# Edits to a minibinder against Aquifex SixA

The target was the phosphohistidine phosphatase SixA from Aquifex.

Target sequence: MFWVFLVRHGEAYPEEVDPQRPLTEKGRKDTEKIAKALKNFGVKPELIYTSPKLRAKQTAKIIANILGVEKIRETELLLPNTDPKETSKLIDGKNVVLCGHLPNLARLFSLLYLSEDNERRVNLSTSGALVLKWKDFWVLELLLEPSVL

Starting binder sequence: MSKISAPAEFASLKEAIDEMAYEEATREPYTVTLVDGSKVEAVLFRYKNGTSAIALEYEGKFYAVVAEPGEEFTGVDLYR

The predicted pose of the binder on its target:
Amino acid sequence: MFWVFLVRHGEAYPEEVDPQRPLTEKGRKDTEKIAKALKNFGVKPELIYTSPKLRAKQTAKIIANILGVEKIRETELLLPNTDPKETSKLIDGKNVVLCGHLPNLARLFSLLYLSEDNERRVNLSTSGALVLKWKDFWVLELLLEPSVL
Amino acid sequence: MSKISAPAEFASLKEAIDEMAYEEATREPYTVTLVDGSKVEAVLFRYKNGTSAIALEYEGKFYAVVAEPGEEFTGVDLYR
């Protein structure tokens, strides 16, 4: 039995404001709200995977600091257009955070929770999180949105 | 096994475009035909790994769709 935490990066500046697209103040605050909610959930991840994009790395760092997770690893398997079957290779029985982007995270959720042939439109706000548990099958335990925290 | 993803919904067209504009992807105007026959203007992205994506607005909502290498955006279903 283990948990996977799918986290979309926080709100980031538009490309024309800053090509690196760092988190906005709102993006940081919303990510802190989500990280505190994840801490209160009471399952500590062993590591955090993040896409190499600055907005995802900054989101991952905030979560790591609040949850007390020491290991953060960058991977291109969490980029927006990555095939979710490839992304699923990061799931190996450890409690893990996957910090990334749409559409990849929504497609990964569909692959795990629904099935390969049932990919569906799934909405997830910036800083939003899907908390999945594996025990003989996938269970969606929480959908966290910063707007309701 | 879908070769064209289900749509991802964004808060704005700008957000969708900014999300898909990475790895120095090329971008160009594109007209996509939806399953209902509607022709919708989109932004087409092509990536080094051969995948492609479109970002579009339709009926006041904003979407991105990804296609596997070698696939075309034909019969796109935004309500899938």

Nothing was measured in the laboratory, and every structure and outcome below is a computational prediction.

## The first helix and the loop after it

The first candidate changed binder alanine 21 to aspartate, and its predicted interaction was about as strong as that of the starting design. Ala21, in the loop after the first helix, had only grazed target Glu15, and aspartate put a negative charge beside that acidic side chain. Binder Glu19 gained a salt bridge to target Arg21, while binder Arg27 lost its bridge to target Glu15 and binder Met20 left target Pro80. These changes may have offset one another, and the starting design was retained.

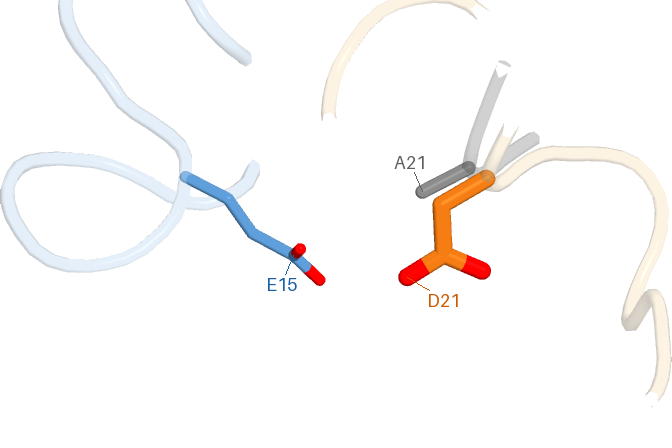
Binder alanine 21 to aspartate near target Glu15, with the old side chain in gray, the new one in orange and target residues in blue. Throughout, dashed lines are the polar contacts of just the one model drawn; the text follows the consensus of the predictions, so the two can differ.

When binder glutamate 19 to leucine was modeled, the complex was greatly destabilized relative to the starting design. From the first helix, Glu19 had hydrogen-bonded to target His9 and His101, rested against both histidines and Pro80, and formed a salt bridge with target Arg55. The leucine variant could not be placed reliably on the target. Leucine has neither a charge nor hydrogen-bonding groups in its side chain, so it probably left this polar, basic site unsatisfied. The edit was discarded.

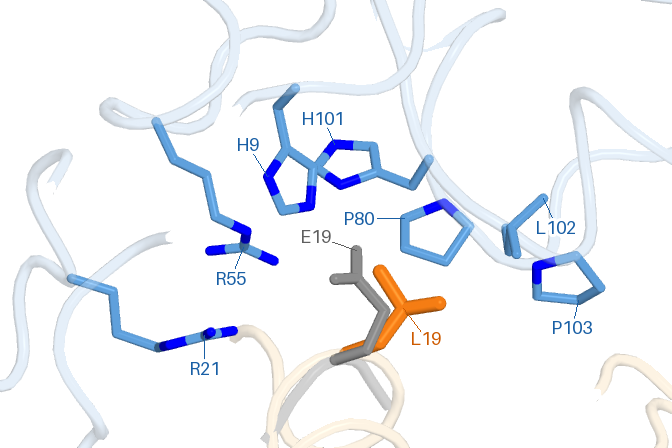
Binder glutamate 19 to leucine, overlaid on the earlier design's pose, among target His9, Arg21, Arg55, Pro80 and His101.

## The first helix and the third strand

The binder with lysine 14 to glutamine and threonine 51 to serine was a stronger predicted hit than the starting design. In the first helix, Lys14 had formed a salt bridge with target Glu16, whereas Gln14 made no lasting contact. In the third strand, Ser51 kept the hydrogen bond that threonine had made to target Asn81. Binder Glu19 gained a salt bridge to target Arg21, and binder Asp18 no longer lay near the like charge of target Glu16, although binder Met1 and Glu9 each lost some contact. A small shift of the helix may have helped, but neither edit could be credited separately. Both were carried forward in the new best design so far.

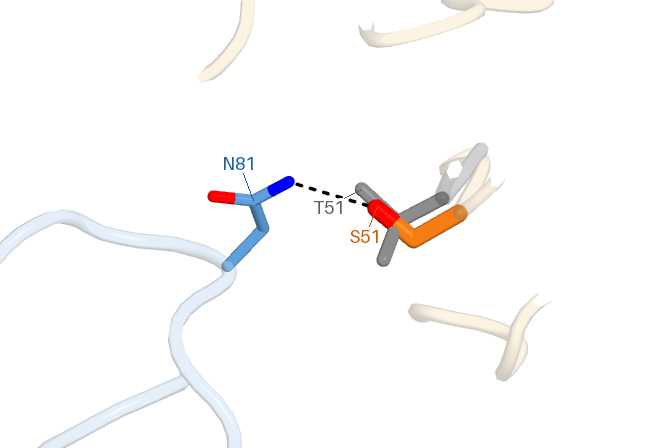
Binder threonine 51 to serine beside target Asn81.

## The N-terminal loop

The variant with binder alanine 8 to lysine lost much predicted strength against the best design so far. Ala8, in the N-terminal loop, had lain against target Leu102 and Pro103, and with lysine there the model found no dependable binding arrangement. A long, charged side chain was probably a poor fit for this close, nonpolar contact. Alanine was retained.

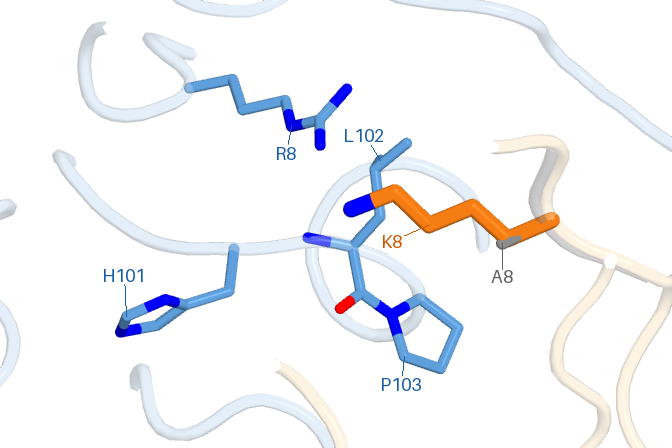
Binder alanine 8 to lysine, overlaid on the earlier design's pose, near target Arg8, His101, Leu102 and Pro103.

## Around the target's histidines

When binder aspartate 18 to glutamine and glutamate 19 to tyrosine were modeled together, the complex was far less stable than with the best design so far. Asp18 had hydrogen-bonded to the backbone of target Glu15 and lain against target Arg21, while Glu19 had engaged the target's His9, His101, Arg21 and Arg55. The variant had no reliable pose. Removing both negative charges beside the target's arginines was a plausible cause, though this candidate could not apportion the loss. Neither edit was kept.

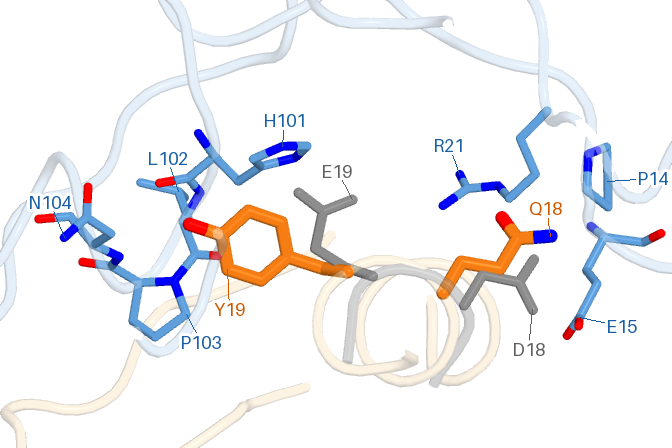
Binder aspartate 18 to glutamine and glutamate 19 to tyrosine, overlaid on the earlier design's pose, near target Glu15, Arg21 and His101.

The binder with glutamate 9 to aspartate and glutamate 19 to aspartate was a much weaker predicted hit than the best design so far. Glu9, in the N-terminal loop, had hydrogen-bonded to target Asn123, and Glu19 had reached the histidines and arginines. The new contacts could not be assigned because the binder's placement was uncertain. Both edits preserved charge while shortening the side chain by one carbon, suggesting that reach mattered at one or both positions. The pair was discarded.

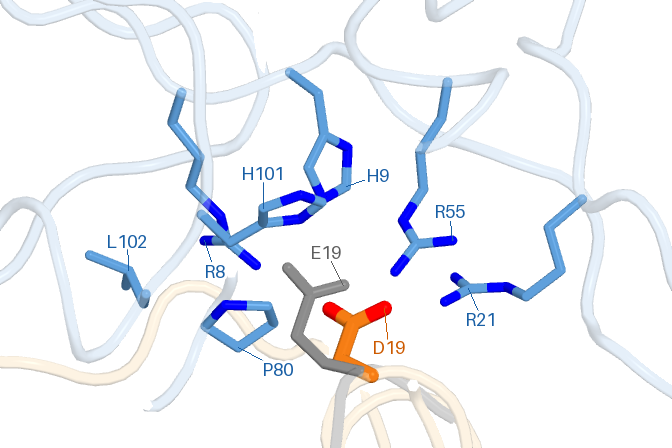
Binder glutamate 19 to aspartate, overlaid on the earlier design's pose, among target His9, Arg21, Arg55 and His101.

With binder glutamate 19 to tyrosine alone, the predicted interaction weakened sharply against the best design so far. Again no trustworthy pose emerged, so this edit was sufficient for a large loss without any change at binder position 18. Tyrosine can form hydrogen bonds, but its bulky, neutral ring presumably could not replace a carboxylate that paired with target Arg21 and Arg55. Glutamate stayed.

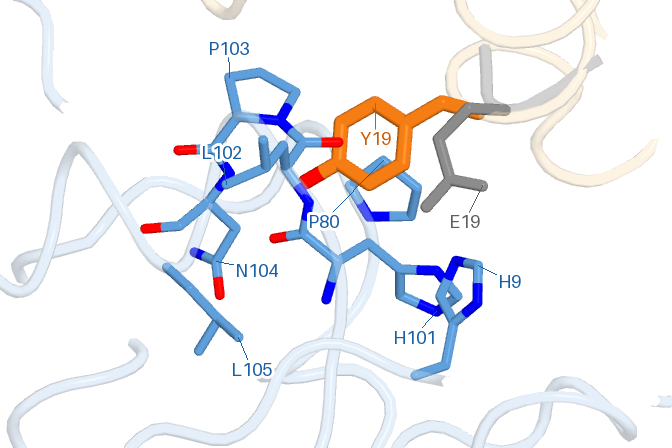
Binder glutamate 19 to tyrosine, overlaid on the earlier design's pose, near target His9, Pro80 and His101.

## The end of the first helix and the adjoining loop

When binder alanine 21 to aspartate was modeled again, now alongside Gln14 and Ser51, the complex was stabilized relative to the best design so far. As before, a faint contact with target Glu15 became a meeting of like charges, which did not itself explain a gain. Elsewhere, binder Asp18 gained a salt bridge to target Arg21, binder Tyr47 a hydrogen bond to target Asn81, and binder Met1 a backbone hydrogen bond to target Glu116. Binder Met20 left target Pro80 and Pro103, and binder Arg27 lost its bridge to target Glu15. Because the same edit had been neutral in the starting design, its benefit seemed indirect and dependent on the surrounding sequence. Asp21 was carried forward.

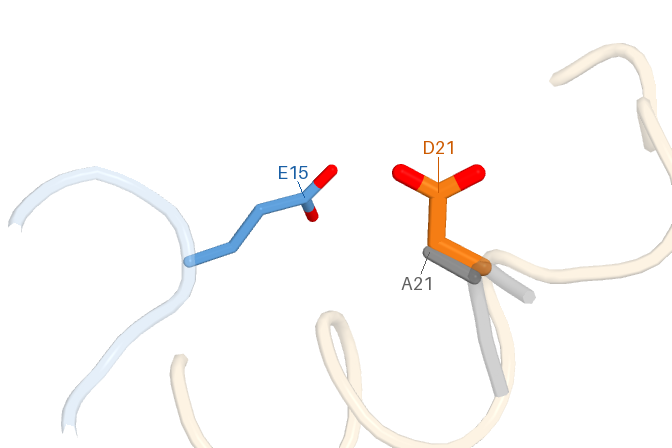
Binder alanine 21 to aspartate beside target Glu15.

The binder with glutamate 19 to proline was a far weaker predicted hit than the best design so far. The model could not settle on a placement for it. Proline offered nothing to replace the hydrogen bonds to target His9 and His101 or the salt bridges to target Arg21 and Arg55, and it may also have distorted the helix. The edit was discarded.

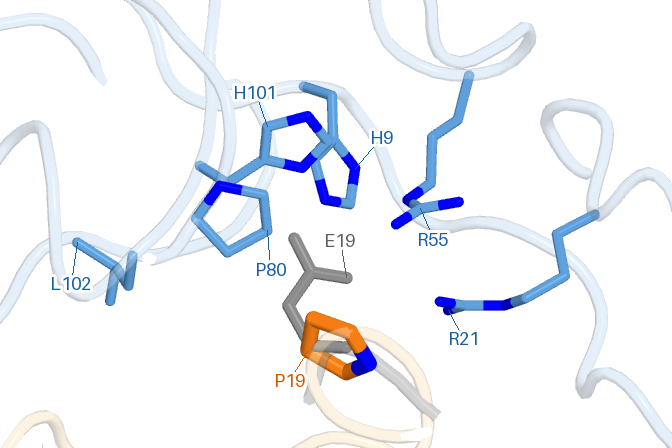
Binder glutamate 19 to proline, overlaid on the earlier design's pose, among target His9, Arg21, Arg55 and His101.

## The sheet facing target Asn81

The variant with binder alanine 53 to valine roughly kept the predicted strength of the best design so far. At this position in the third strand, both side chains only brushed target Asn81. Binder Met20 regained its packing against target Pro80 and Pro103, but binder Tyr22, Tyr47 and Val66 each gave up some contact with Asn81, and binder Glu23 approached the like charge of target Glu76. The extra bulk appeared to redistribute contacts without a net benefit, and it was not adopted.

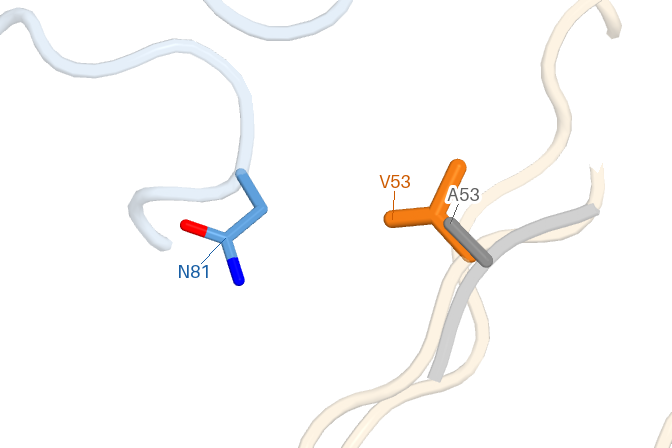
Binder alanine 53 to valine near target Asn81.

## The first helix beside target Arg21

When binder aspartate 18 to asparagine was modeled, the complex was strongly destabilized relative to the best design so far. Asp18 had formed a salt bridge with target Arg21 and a hydrogen bond to the backbone of target Glu15. Asn18 instead rested on target Pro14 and made a backbone hydrogen bond with Arg21, and neighboring binder Glu19 also lost its bridge to that arginine. Binder Lys61 came near the like charge of target Arg121. Since asparagine is almost the same size as aspartate, the result pointed to the carboxylate as important, despite the nearby acidic target Glu15. Aspartate was retained.

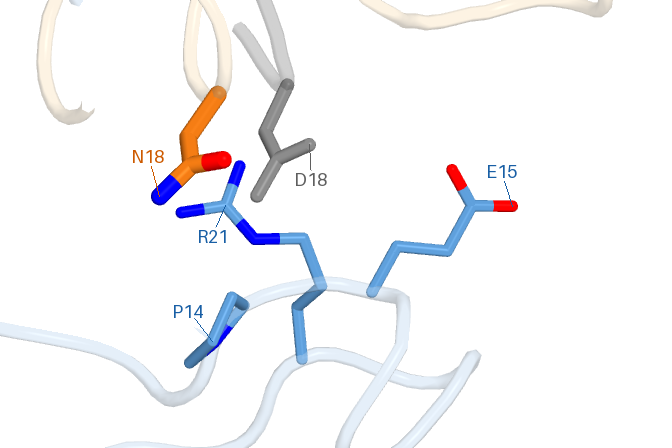
Binder aspartate 18 to asparagine near target Pro14, Glu15 and Arg21.

## The chain ends and other interface positions

The binder with serine 5 to glutamine and alanine 8 to threonine was a much weaker predicted hit than the best design so far. In the N-terminal loop, Ser5 had lain against target Arg107, and Ala8 against target Leu102 and Pro103. The variant's pose was too uncertain to interpret. Both edits enlarged small side chains and may have crowded the loop, but their effects were not separated. Neither was kept.

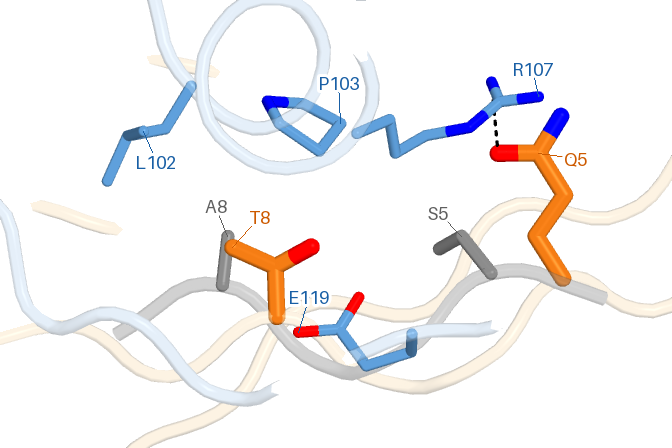
Binder serine 5 to glutamine and alanine 8 to threonine near target Leu102, Pro103, Arg107 and Glu119.

The variant with binder tyrosine 47 to threonine and arginine 80 to tyrosine lost a great deal of predicted strength against the best design so far. Tyr47, in the second strand, had packed against and hydrogen-bonded to target Asn81. The C-terminal Arg80 had hydrogen-bonded to the backbones of target Glu119 and Arg121. No credible pose remained. Threonine may have been too short to reach Asn81, and tyrosine may have failed to hold the C terminus in place, so either edit could have been responsible. Both were discarded.

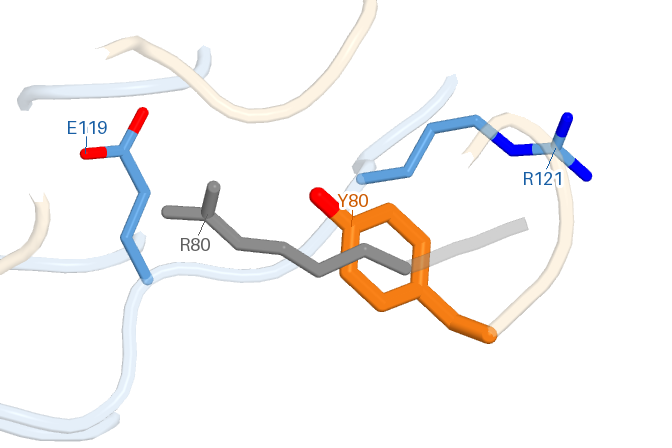
Binder arginine 80 to tyrosine, overlaid on the earlier design's pose, near target Glu119 and Arg121.

When binder methionine 1 to histidine and aspartate 18 to tyrosine were modeled, the complex was far less stable than with the best design so far. Met1 had spread across target Pro84, Lys85, Arg107, Leu111 and Glu119, with backbone hydrogen bonding to Glu116. His1 only packed against target Lys85 and made a backbone hydrogen bond with Asp117. Tyr18 covered target Pro14, Glu15, Glu16 and Arg21 and hydrogen-bonded to Glu16, but could not form the salt bridge to Arg21. The loss agreed with a need for a carboxylate at binder position 18, although the reduced N-terminal packing may also have contributed. The pair was not kept.

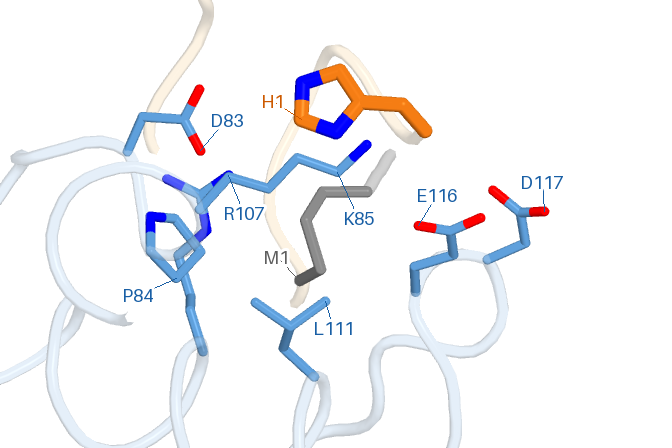
Binder methionine 1 to histidine near target Pro84, Lys85, Arg107, Leu111, Glu116 and Asp117.

## The loop facing target Lys53

The binder with tyrosine 22 to aspartate was a stronger predicted hit than the best design so far. Tyr22 had packed against target Lys53, Leu79, Pro80 and Asn81 and hydrogen-bonded to the Asn81 backbone. Asp22 exchanged all of this for a salt bridge with Lys53. Binder Met20 returned to target Pro80 and Pro103, while binder Glu19 left Pro80 and binder Tyr47 lost its hydrogen bond to Asn81. Pairing with the lysine, perhaps helped by the Met20 packing, appeared to be worth more than the broad aromatic contact. Asp22 was carried forward.

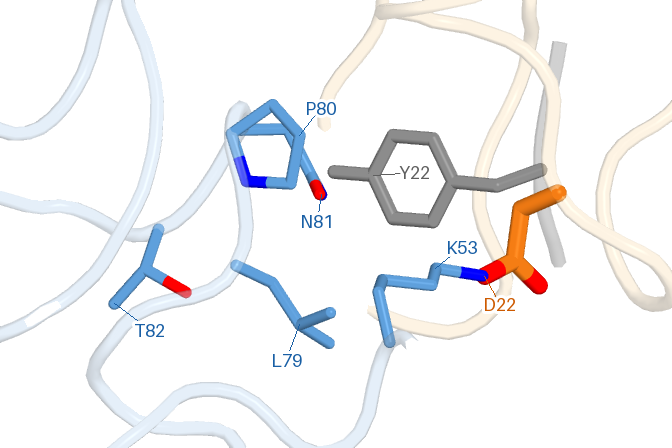
Binder tyrosine 22 to aspartate near target Lys53, Leu79, Pro80 and Asn81.

## The loop over target Pro103

With binder alanine 8 to valine, the predicted interaction became far weaker than that of the best design so far. Ala8 had rested on target Pro103, and valine extended the contact to Leu102 and Ala106. However, binder Ala6 lost its backbone hydrogen bond with target Glu119 and its packing against Arg120, and binder Asp18 lost its hydrogen bond to the target Glu15 backbone. The branched side chain may have pushed the loop out of position. Together with the lysine and threonine variants, this suggested that position 8 was limited by space, even for a nonpolar residue. Alanine stayed.

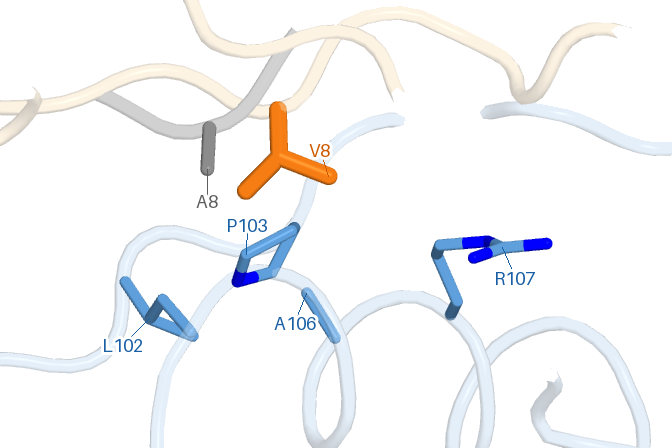
Binder alanine 8 to valine against target Leu102, Pro103, Ala106 and Arg107.

## Facing target Glu15 and Glu16

When binder glutamine 14 to lysine and aspartate 21 to lysine were modeled, the complex was destabilized relative to the best design so far. Lys14 restored the salt bridge to target Glu16, and Lys21 replaced a like-charge contact with packing and a salt bridge to target Glu15. Meanwhile, binder Asp18 stopped packing against target Glu15 and again lay near Glu16. The new bridges did not explain the loss, though exposed ion pairs often contribute little and these may have drawn Asp18 into a poorer position. The edits were not tested separately, and neither was kept.

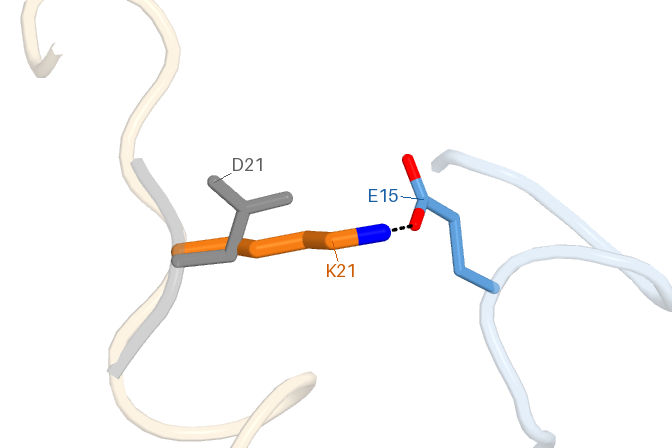
Binder aspartate 21 to lysine beside target Glu15.

## Strand positions in the binder's sheet

The binder with valine 32 to alanine and tyrosine 58 to histidine was a predicted hit comparable to the best design so far. Neither position, in the first and third strands respectively, touched the target consistently before or after the edits, which probably accounted for the unchanged outcome. The edits were not adopted.

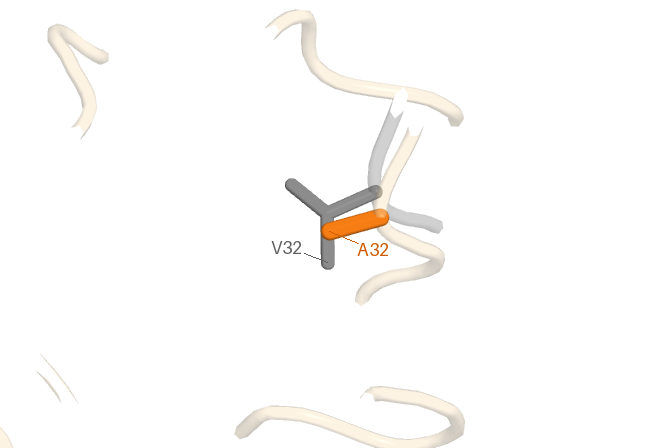
Binder valine 32 to alanine, with no target residue close enough to be shown.

## The resulting design and the target's preferences

The best design overall carried lysine 14 to glutamine, alanine 21 to aspartate, tyrosine 22 to aspartate and threonine 51 to serine. It was predicted to bind far better than the starting design, and its interface was modeled with confidence.

Final binder sequence: MSKISAPAEFASLQEAIDEMDDEEATREPYTVTLVDGSKVEAVLFRYKNGSSAIALEYEGKFYAVVAEPGEEFTGVDLYR

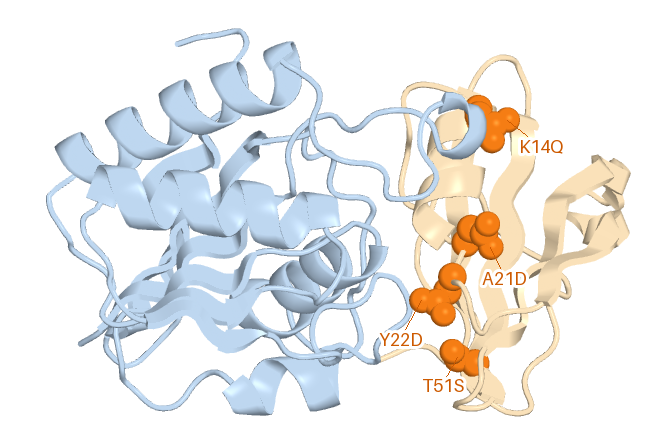
The final complex, with the target in pale blue, the binder in pale orange and side chains that differ from the starting design as orange spheres.

The predictions favored, above all, an acidic helix facing the target's histidines and arginines. Binder position 19 needed glutamate to engage target His9, His101, Arg21 and Arg55. Leucine, tyrosine and proline each caused a large predicted loss, as did aspartate when accompanied by another edit. Position 18 favored aspartate, next to target Arg21 and the Glu15 backbone, even over the similarly sized asparagine. Position 22 favored aspartate over tyrosine opposite target Lys53. Binder Glu15 also paired with target Arg8, although it was never varied.

Around this charged center, the predictions favored alanine at binder position 8 against target Pro103, where every larger side chain tried accompanied a large loss. Binder Phe10 on target Leu102, Met20 on target Pro80 and Pro103, and Val66 on target Asn81 and Pro103 supplied nonpolar packing but were not edited. Binder Tyr47 and Ser51 met target Asn81, and binder Arg80 paired with target Glu119 in the final model. Replacing Tyr47 and Arg80 together was strongly disfavored.

The changes to avoid, according to the predictions, were removing the carboxylates at binder positions 18 and 19, adding bulk at position 8, and placing lysines at both 14 and 21, where glutamine and aspartate did better despite making no salt bridges.